# Nanobody substitutions against a Thermomonas DUF3592 protein

The target is a DUF3592 domain-containing protein from Thermomonas: MLSWIRKWLYALAMLGGLIIAAWWAMQQTSSYTRLEALIQRHPVVADEVGQVSSIRLPFFGYGVDVTDGRMDPNFRVRVVGSKGEGVVRADFVDGAIADAILITPGGHAIPLVIPR

The starting binder is a 125-residue nanobody: QVQLVESGGGVVQPGRSLRLSCAASGSTSGLNNMGWYRQAPGKQRELVASIYIDGSGTNYADSVKGRFTISRDNSKNTMYLQMNSLKPEDTAVYYCYAFKRPPGGFFGYDGHPYWGQGTQVTVSS

This is the structural model for those sequences.
């Protein structure tokens, strides 16, 4: 019983540690920094969400697509502003924002970039 | 699955009017949250107008308020942008976009927008 309980506790701690490490690492990427910059400066975000006070990445609010050895991240971040909370979804291709969508506090979707 | 086609662009003199159309074809049920972007030569892309089909309203860029009107016909497969009192600074390629509203709550919105290929509007004397 003690050995079995200890094995389960160790497994849970390692899983939690991996989740935290991955979550932290994704926030250190240049792609994430570029997404934060887009959110802070975009006129549509300012109009719909107001003055942005925080941008938060949920623990499972990201993914990575691997194409030809290149890792292309995607993010779903919560954006808290003076007019409420919105969500920004962004996909990266080759270090650049390929698509970004604001879901407003009112529940409406607005694109932030035109794909070209 | 959904194709958007813009039309109605052209060359007009300042002060005149144009009406852009964005016709949707294919699997068009559930289209919601539509609008127009524009890009002028050498400038960043700009959201011009948006319309929310659930009746929650319209939104316009400050540069076009009072001059442009976004609308949708009763069939809900075509969106319009009425552009009055056109100025040379309105010269751009105009792109329509549309979303389908997915089922679910706050995180149930996971689709990418559909885009048209663009229509040129040139305002020149």
């Amino acid at each position: 019983m003690l050995s079995w309980i200890r094995k389960w506790l160790y497994a849970l701690a390692m899983l939690g540690g991996l989740i935290i490490a991955a979550w932290w690492a994704m926030q250190q990427t240049s792609s994430y920094t570029r997404l934060e910059a887009l959110i802070q400066r975009h006129p549509v975000v300012a109009d719909e969400v107001g003055q942005v006070s925080s941008i938060r990445l949920p623990f499972f609010g990201y993914g990575v697509d691997v194409t030809d050895g290149r890792m292309d991240p995607n993010f779903r971040v919560r954006v808290v502003g003076s007019k409420g909370e919105g969500v920004v979804r962004a996909d990266f291709v080759d270090g650049a924002i390929a698509d970004a969508i604001l879901i407003t506090p009112g529940g409406h979707a607005i694109p932030l970039v035109i794909p070209r | 699955q959904v194709q958007l086609v813009e039309s109605g662009g052209g060359v007009v003199q300042p002060g005149r009017s144009l009406r852009l159309s964005c016709a949707a074809s294919g699997s068009t049920s559930g289209l919601n949250n539509m609008g127009w972007y524009r890009q002028a030569p050498g400038k960043q892309r700009e959201l011009v107008a948006s319309i929310y089909i659930d009746g929650s309203g319209t939104n316009y860029a400050d540069s076009v308020k009072g001059r442009f009107t976004i609308s949708r016909d009763n069939s809900k497969n075509t969106m319009y942008l009425q552009m009055n009192s056109l100025k040379p600074e309105d010269t751009a390629v105009y792109y329509c976009y549309a979303f389908k509203r997915p089922p679910g709550g706050f995180f149930g919105y996971d689709g990418h927008p559909y885009w048209g290929q663009g229509t040129q509007v040139t305002v020149s004397s």

Numbering runs sequentially along each chain, without an antibody scheme. All structures and binding outcomes here are computed predictions, not measurements.

The site centres on a target strand running from Gly107 to Pro111, with Ile101 and Ile103 nearby. The nanobody's CDR3 covers this largely nonpolar patch and reaches target Arg89 and Asp99. CDR1 and CDR2 meet target His108, while framework residues lie against target Pro111 and the stretch beyond it. Each mutant is compared with the parent sequence, the best design up to that point.

## Thr28Ile/Pro102Tyr/Pro103Gly/Phe107Gly

What follows from changing a CDR1 threonine and three CDR3 residues? The mutant ranks far lower and has no reliable placement on the target. None of the original residues makes a steady contact, so the cost may be indirect: losing prolines and adding glycines could loosen CDR3.

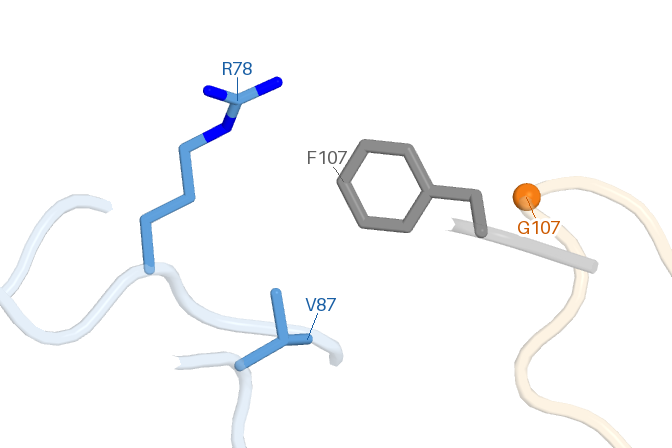
Phe107Gly near target Arg78 and Val87, with the old side chain gray, the new one orange and target residues blue, as in all close-ups. Only one of the repeated predictions is pictured each time, with dashes for its possible hydrogen bonds; the description keeps to bonds found in a majority of the models.

## Asn33Val/Tyr109Leu/His112Arg/Pro113Ser

How do a CDR1 valine and three substitutions late in CDR3 fare? They are predicted to destabilize the complex greatly. In the parent sequence, Asn33 and His112 hydrogen-bond to target His108 and Asp99, while Tyr109 and Pro113 cover the target's nonpolar patch. The mutant's pose is uncertain, and no single substitution can be blamed.

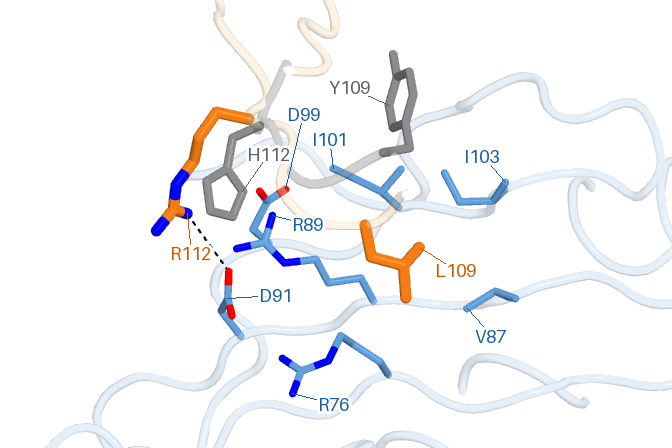
Tyr109Leu and His112Arg with target Arg89, Asp99, Ile101 and Ile103.

## Tyr52Thr/Asp54Gly/Tyr97Leu/Pro113Ser

What do smaller side chains in CDR2 and CDR3 do? This mutant ranks far worse, with no dependable pose. Binder Tyr52, Tyr97 and Pro113 originally rest on target His108, Pro111 and Ile101, respectively, while binder Asp54 only grazes the histidine. Shrinking them together may remove too much packing.

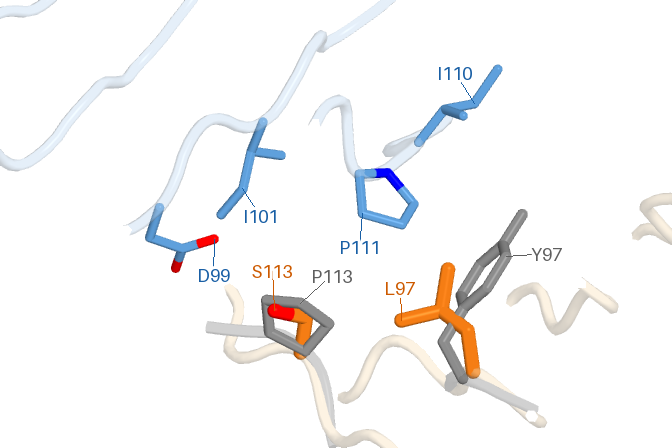
Pro113Ser and Tyr97Leu, overlaid on the parent pose, with target Asp99, Ile101, Ile110 and Pro111.

## Phe99Leu/His112Tyr

What if CDR3 takes leucine at 99 and tyrosine at 112? A much weaker binder is expected. In the parent sequence, Phe99 lies against target Ile101, Ala109, Ile110 and Pro111, and His112 hydrogen-bonds to target Asp99. Leucine may cover less surface and tyrosine may misplace the bond, but the new contacts cannot be established.

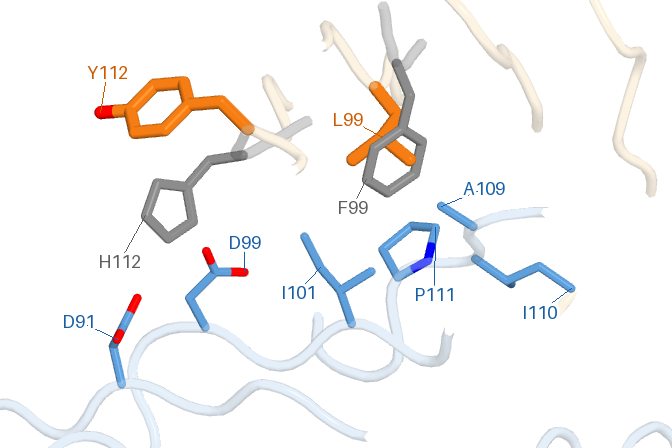
Phe99Leu and His112Tyr with target Asp99, Ile101, Ala109 and Pro111.

## Tyr109Gly

How does removing one CDR3 side chain affect the design? It is predicted to weaken binding sharply. Binder Tyr109 covers target Ile103 and Ala109, and its backbone hydrogen-bonds to target Arg89. Glycine could still make that bond, yet no clear pose emerges, suggesting that the ring's packing or a less flexible backbone matters.

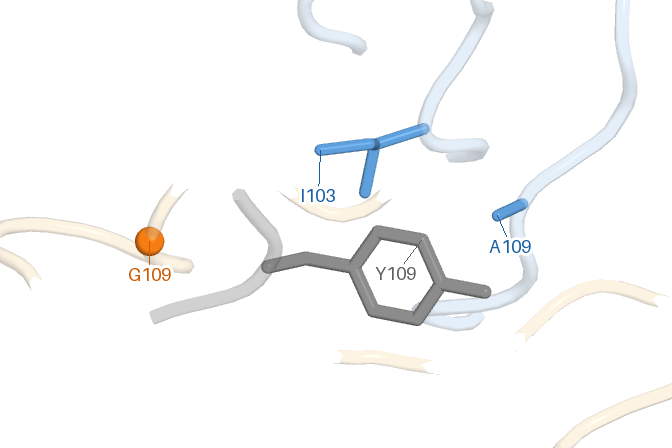
Tyr109Gly, overlaid on the parent pose, with target Ile103 and Ala109.

## Leu31Ile

What happens when a CDR1 leucine becomes its isomer? The mutant ranks far lower and cannot be placed reliably. Binder Leu31 has no steady contact with the target, so the contacts do not explain this result.

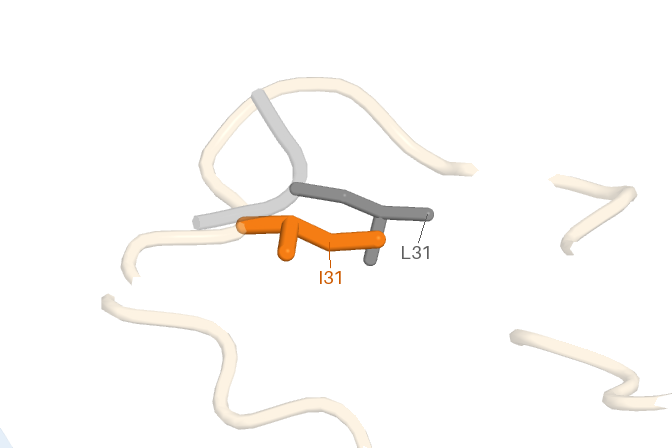
Leu31Ile, overlaid on the parent pose, with no target residue close enough to draw.

## Asp110Lys

What does reversing a CDR3 charge do? It is predicted to destabilize the complex severely. Binder Asp110 only brushes target Arg89, but charges act at a distance, and lysine may turn attraction into repulsion. There is no trustworthy mutant pose to confirm this.

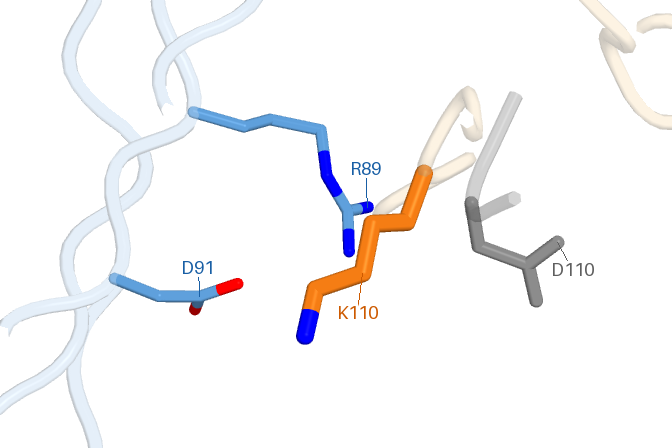
Asp110Lys, overlaid on the parent pose, with target Arg89 and Asp91.

## Asp54Tyr

How does an aromatic ring compare with an acid in CDR2? The mutant ranks lower. Binder Asp54 scarcely reaches target His108, and with tyrosine the pose becomes uncertain. So marginal a contact offers little explanation.

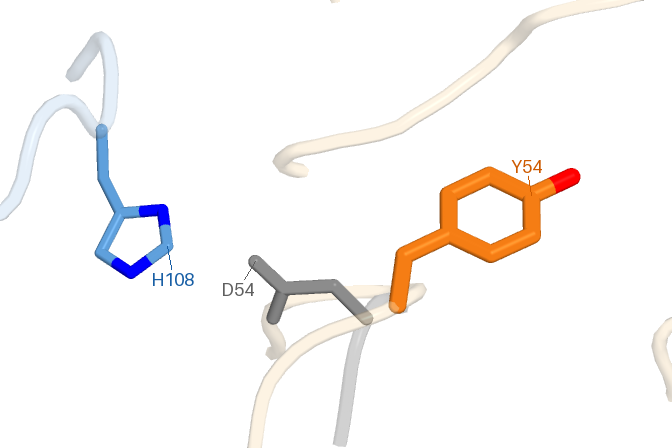
Asp54Tyr, overlaid on the parent pose, with target His108.

## Ser56Gln/Phe99Tyr/Phe107Tyr/Tyr109Asn

What comes of lengthening a CDR2 side chain and making CDR3 more polar? The result is expected to be a far weaker binder, with no settled pose. In the parent sequence, Ser56 hydrogen-bonds to target His108, Phe99 and Tyr109 cover the nonpolar patch, and Phe107 has no steady contact. Losing the Tyr109 ring is a plausible cause, given Tyr109Gly, but is not isolated here.

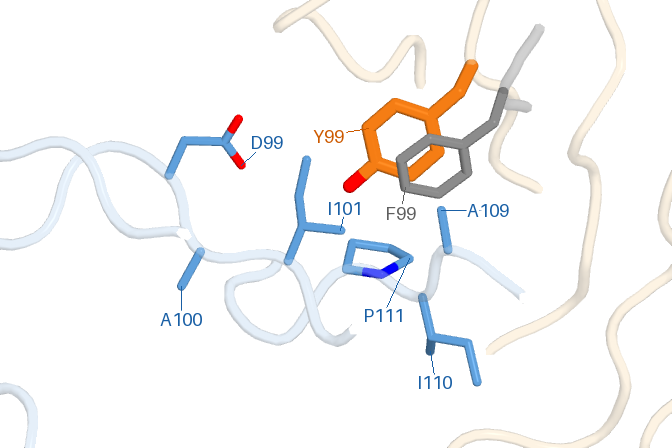
Phe99Tyr with target Ile101, Ala109, Ile110 and Pro111.

## Tyr52Leu/Gly57Ser

How do leucine and serine fare together in CDR2? The mutant ranks higher and becomes the parent sequence. Binder Leu52 keeps the packing against target His108, and Ser57 both touches and hydrogen-bonds to that ring, where glycine had no steady contact. A small hydroxyl plausibly suits the histidine's polar edge, though neither substitution is tested alone.

The pose also shifts. Binder Asn33 gains contact with target Ala109, and binder Tyr37 and Arg45 move from target Ile114 to Val113. Arg45 also leaves the like charge of target Arg116, which may help.

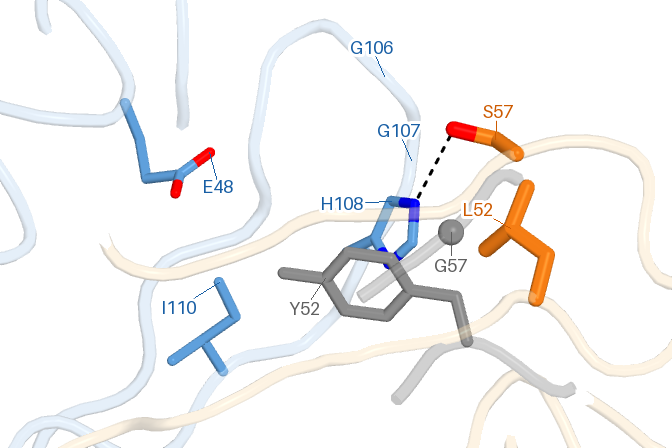
Tyr52Leu and Gly57Ser with target Glu48, Gly107, His108 and Ile110.

## Asn59Phe/Tyr97Trp

What do larger aromatic side chains in CDR2 and CDR3 change? The ranking stays about the same, and the parent sequence is kept. Binder Phe59 trades asparagine's hydrogen bond with target Glu48 for packing, while binder Trp97 extends from target Pro111 onto Ala109 and Ile110. The added surface may offset the lost bond.

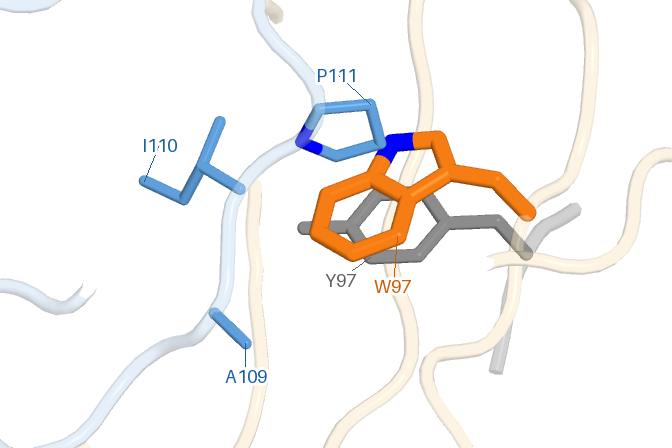
Tyr97Trp with target Ala109, Ile110 and Pro111.

## Gly108Ala

What is the effect of one extra methyl group in CDR3? It is predicted to strengthen binding and is carried forward. Binder Ala108 just reaches target Ile103, where glycine had no steady contact. Binder Tyr109 gains packing against target Arg76 and Val87, while binder Phe106 leaves that arginine. Alanine may act mainly by restricting the loop and seating its neighbour.

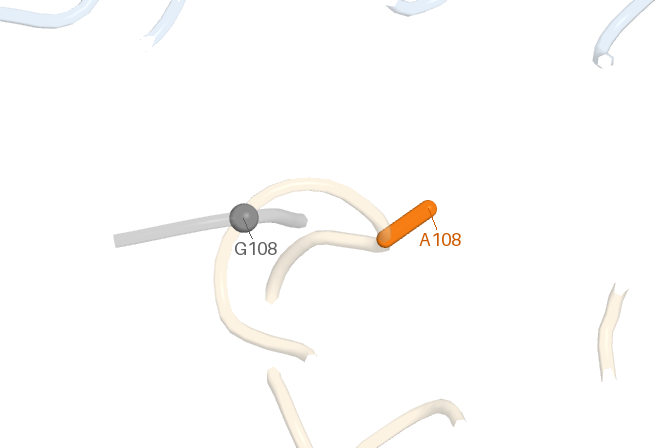
Gly108Ala, with the old binder overlaid on the new pose and no target residue close enough to draw.

## Ser57His/Tyr97Met

What if CDR2 takes a histidine and CDR3 a methionine? The mutant ranks far worse, and its placement is unresolved. In the parent sequence, Ser57 hydrogen-bonds to target His108 and Tyr97 rests on target Pro111. Histidine may be too bulky for serine's role, and flexible methionine lacks a flat face to lay against proline.

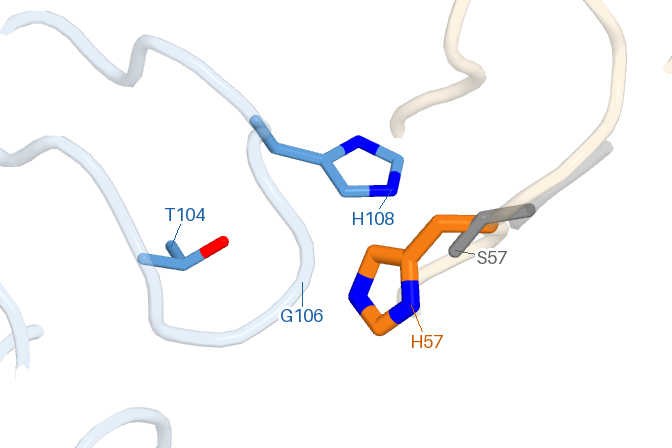
Ser57His, overlaid on the parent pose, with target Thr104, Gly106 and His108.

## Leu31Ile/Asn32Lys/Phe99Tyr/Pro113Ala

How do paired substitutions in CDR1 and CDR3 combine? They are predicted to stabilize the complex, and all four enter the parent sequence. Binder Ile31 and Lys32 make no steady contact, so Asn32's hydrogen bond to the target Gly107 backbone is lost. Binder Tyr99 keeps phenylalanine's packing against target Ile101 and Ala109, and binder Ala113 retains target Pro111 but releases Ile101.

Elsewhere, binder Ala108, Tyr109 and Trp115 gain packing against target Ile103, Arg89 and Val113, respectively, which may explain the improvement. No single substitution earns the credit. Leu31Ile ranks far lower alone in the starting design, so its effect appears to depend on context.

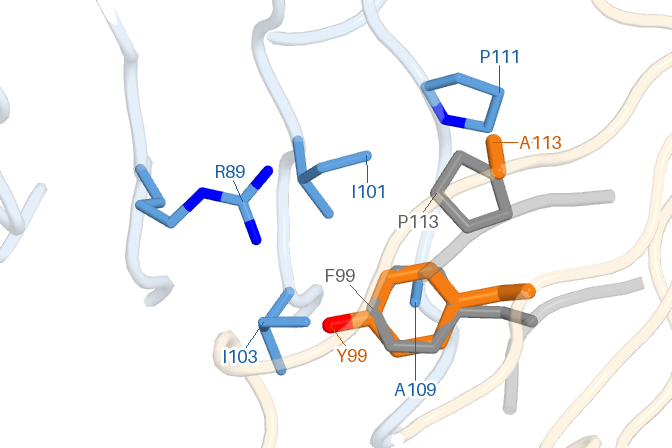
Phe99Tyr and Pro113Ala with target Ile101, Ile103, Ala109 and Pro111.

## Ser50Asp

What happens when a CDR2 hydroxyl gives way to a carboxylate? A weaker binder is expected. Like serine, binder Asp50 hydrogen-bonds to target His108, and it adds packing there and against target Ile110. However, binder Tyr37 loses its packing against target Pro111, and binder Tyr97 loses a hydrogen bond to the target Ala109 backbone. The larger, charged group may disturb the fit along the strand.

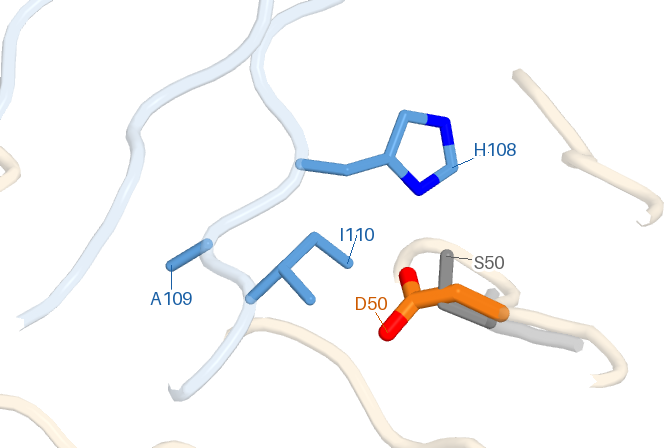
Ser50Asp with target His108, Ala109 and Ile110.

## Arg101Leu/Phe106Pro

What follows from removing a charge and adding a proline in CDR3? The mutant ranks about level with the parent sequence, which stays. Neither binder position has a steady target contact before or after, which may explain the tolerance.

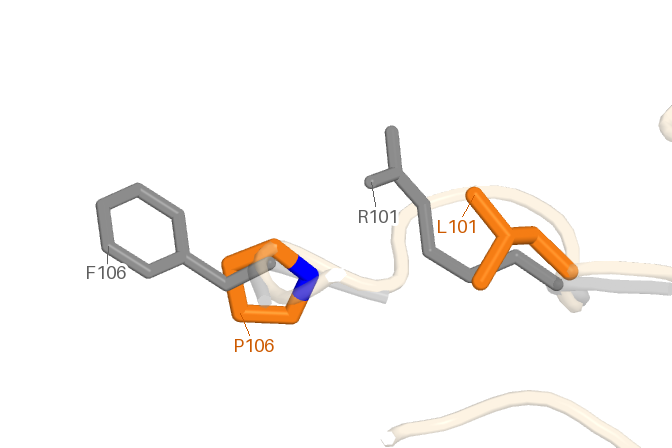
Arg101Leu and Phe106Pro, with no target residue close enough to draw.

## Ser50Arg/Ile51Tyr/Ser57Arg/Ala108Leu

How does added bulk in CDR2 and CDR3 play out? It is predicted to weaken binding greatly. Binder Arg50 forms a salt bridge with target Glu48 and binder Arg57 bonds to the target Gly106 backbone, but the serines' hydrogen bonds to target His108 disappear. Binder Tyr51 remains peripheral, and Leu108 extends from target Ile103 onto Ala109.

Binder Asn59 and Tyr97 also lose their bonds to target Glu48 and Ala109, and binder Tyr37 loses its packing against target Pro111. The new contacts apparently cannot repay these losses.

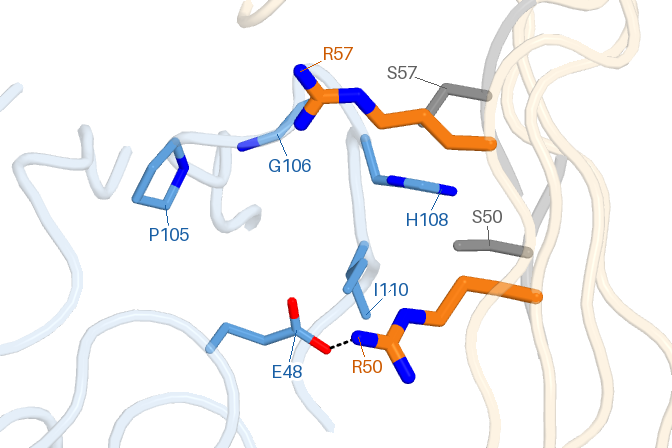
Ser50Arg and Ser57Arg with target Glu48, Gly106, His108 and Ile110.

## Leu31Ile/Asn32Lys/Tyr52Leu/Gly57Ser/Phe99Tyr/Gly108Ala/Pro113Ala

The best design overall carries these seven substitutions, ranks far higher than the start and has a confidently predicted interface.

Its sequence is: QVQLVESGGGVVQPGRSLRLSCAASGSTSGIKNMGWYRQAPGKQRELVASILIDGSSTNYADSVKGRFTISRDNSKNTMYLQMNSLKPEDTAVYYCYAYKRPPGGFFAYDGHAYWGQGTQVTVSS

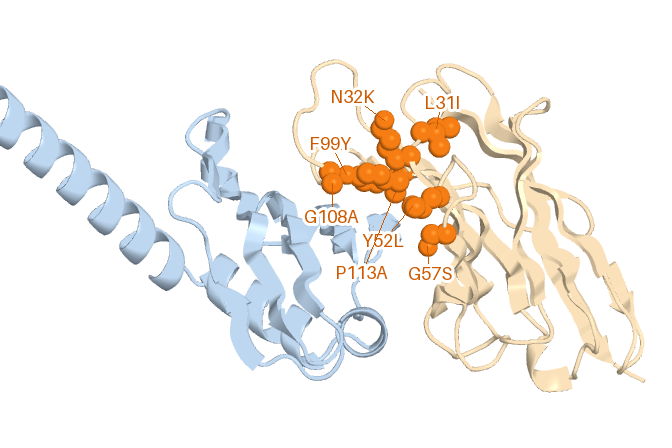
The final complex, with the target pale blue, the binder pale orange and side chains that differ from the start as orange spheres.

## What this target wants from a binder

The predictions favor aromatic side chains along the target's Ala109 to Val113 stretch. Binder Tyr37, Tyr97 and Trp115 gather around target Pro111, with the tyrosines also hydrogen-bonding to the strand's backbone. An aromatic ring at binder position 99 covers target Ile101 and Ala109.

Around target His108, they favor small, neutral hydrogen-bonding groups, binder Ser50 and Ser57, with Leu52 for packing and Asn59 reaching target Glu48. In CDR3, the favored arrangement puts Ala108 against target Ile103, Tyr109 across target Arg76, Val87 and Arg89, and His112 in a hydrogen bond with target Asp99.

The predictions argue against stripping the ring from binder position 109, reversing the charge at 110, or placing tyrosine at 54 or aspartate at 50. Bulky residues at binder positions 50 and 57 and nonaromatic ones at 97 and 99 also look unfavorable, though they appear only in combinations. Above all, the predictions disfavor new contacts that come at the expense of the fit along the target strand.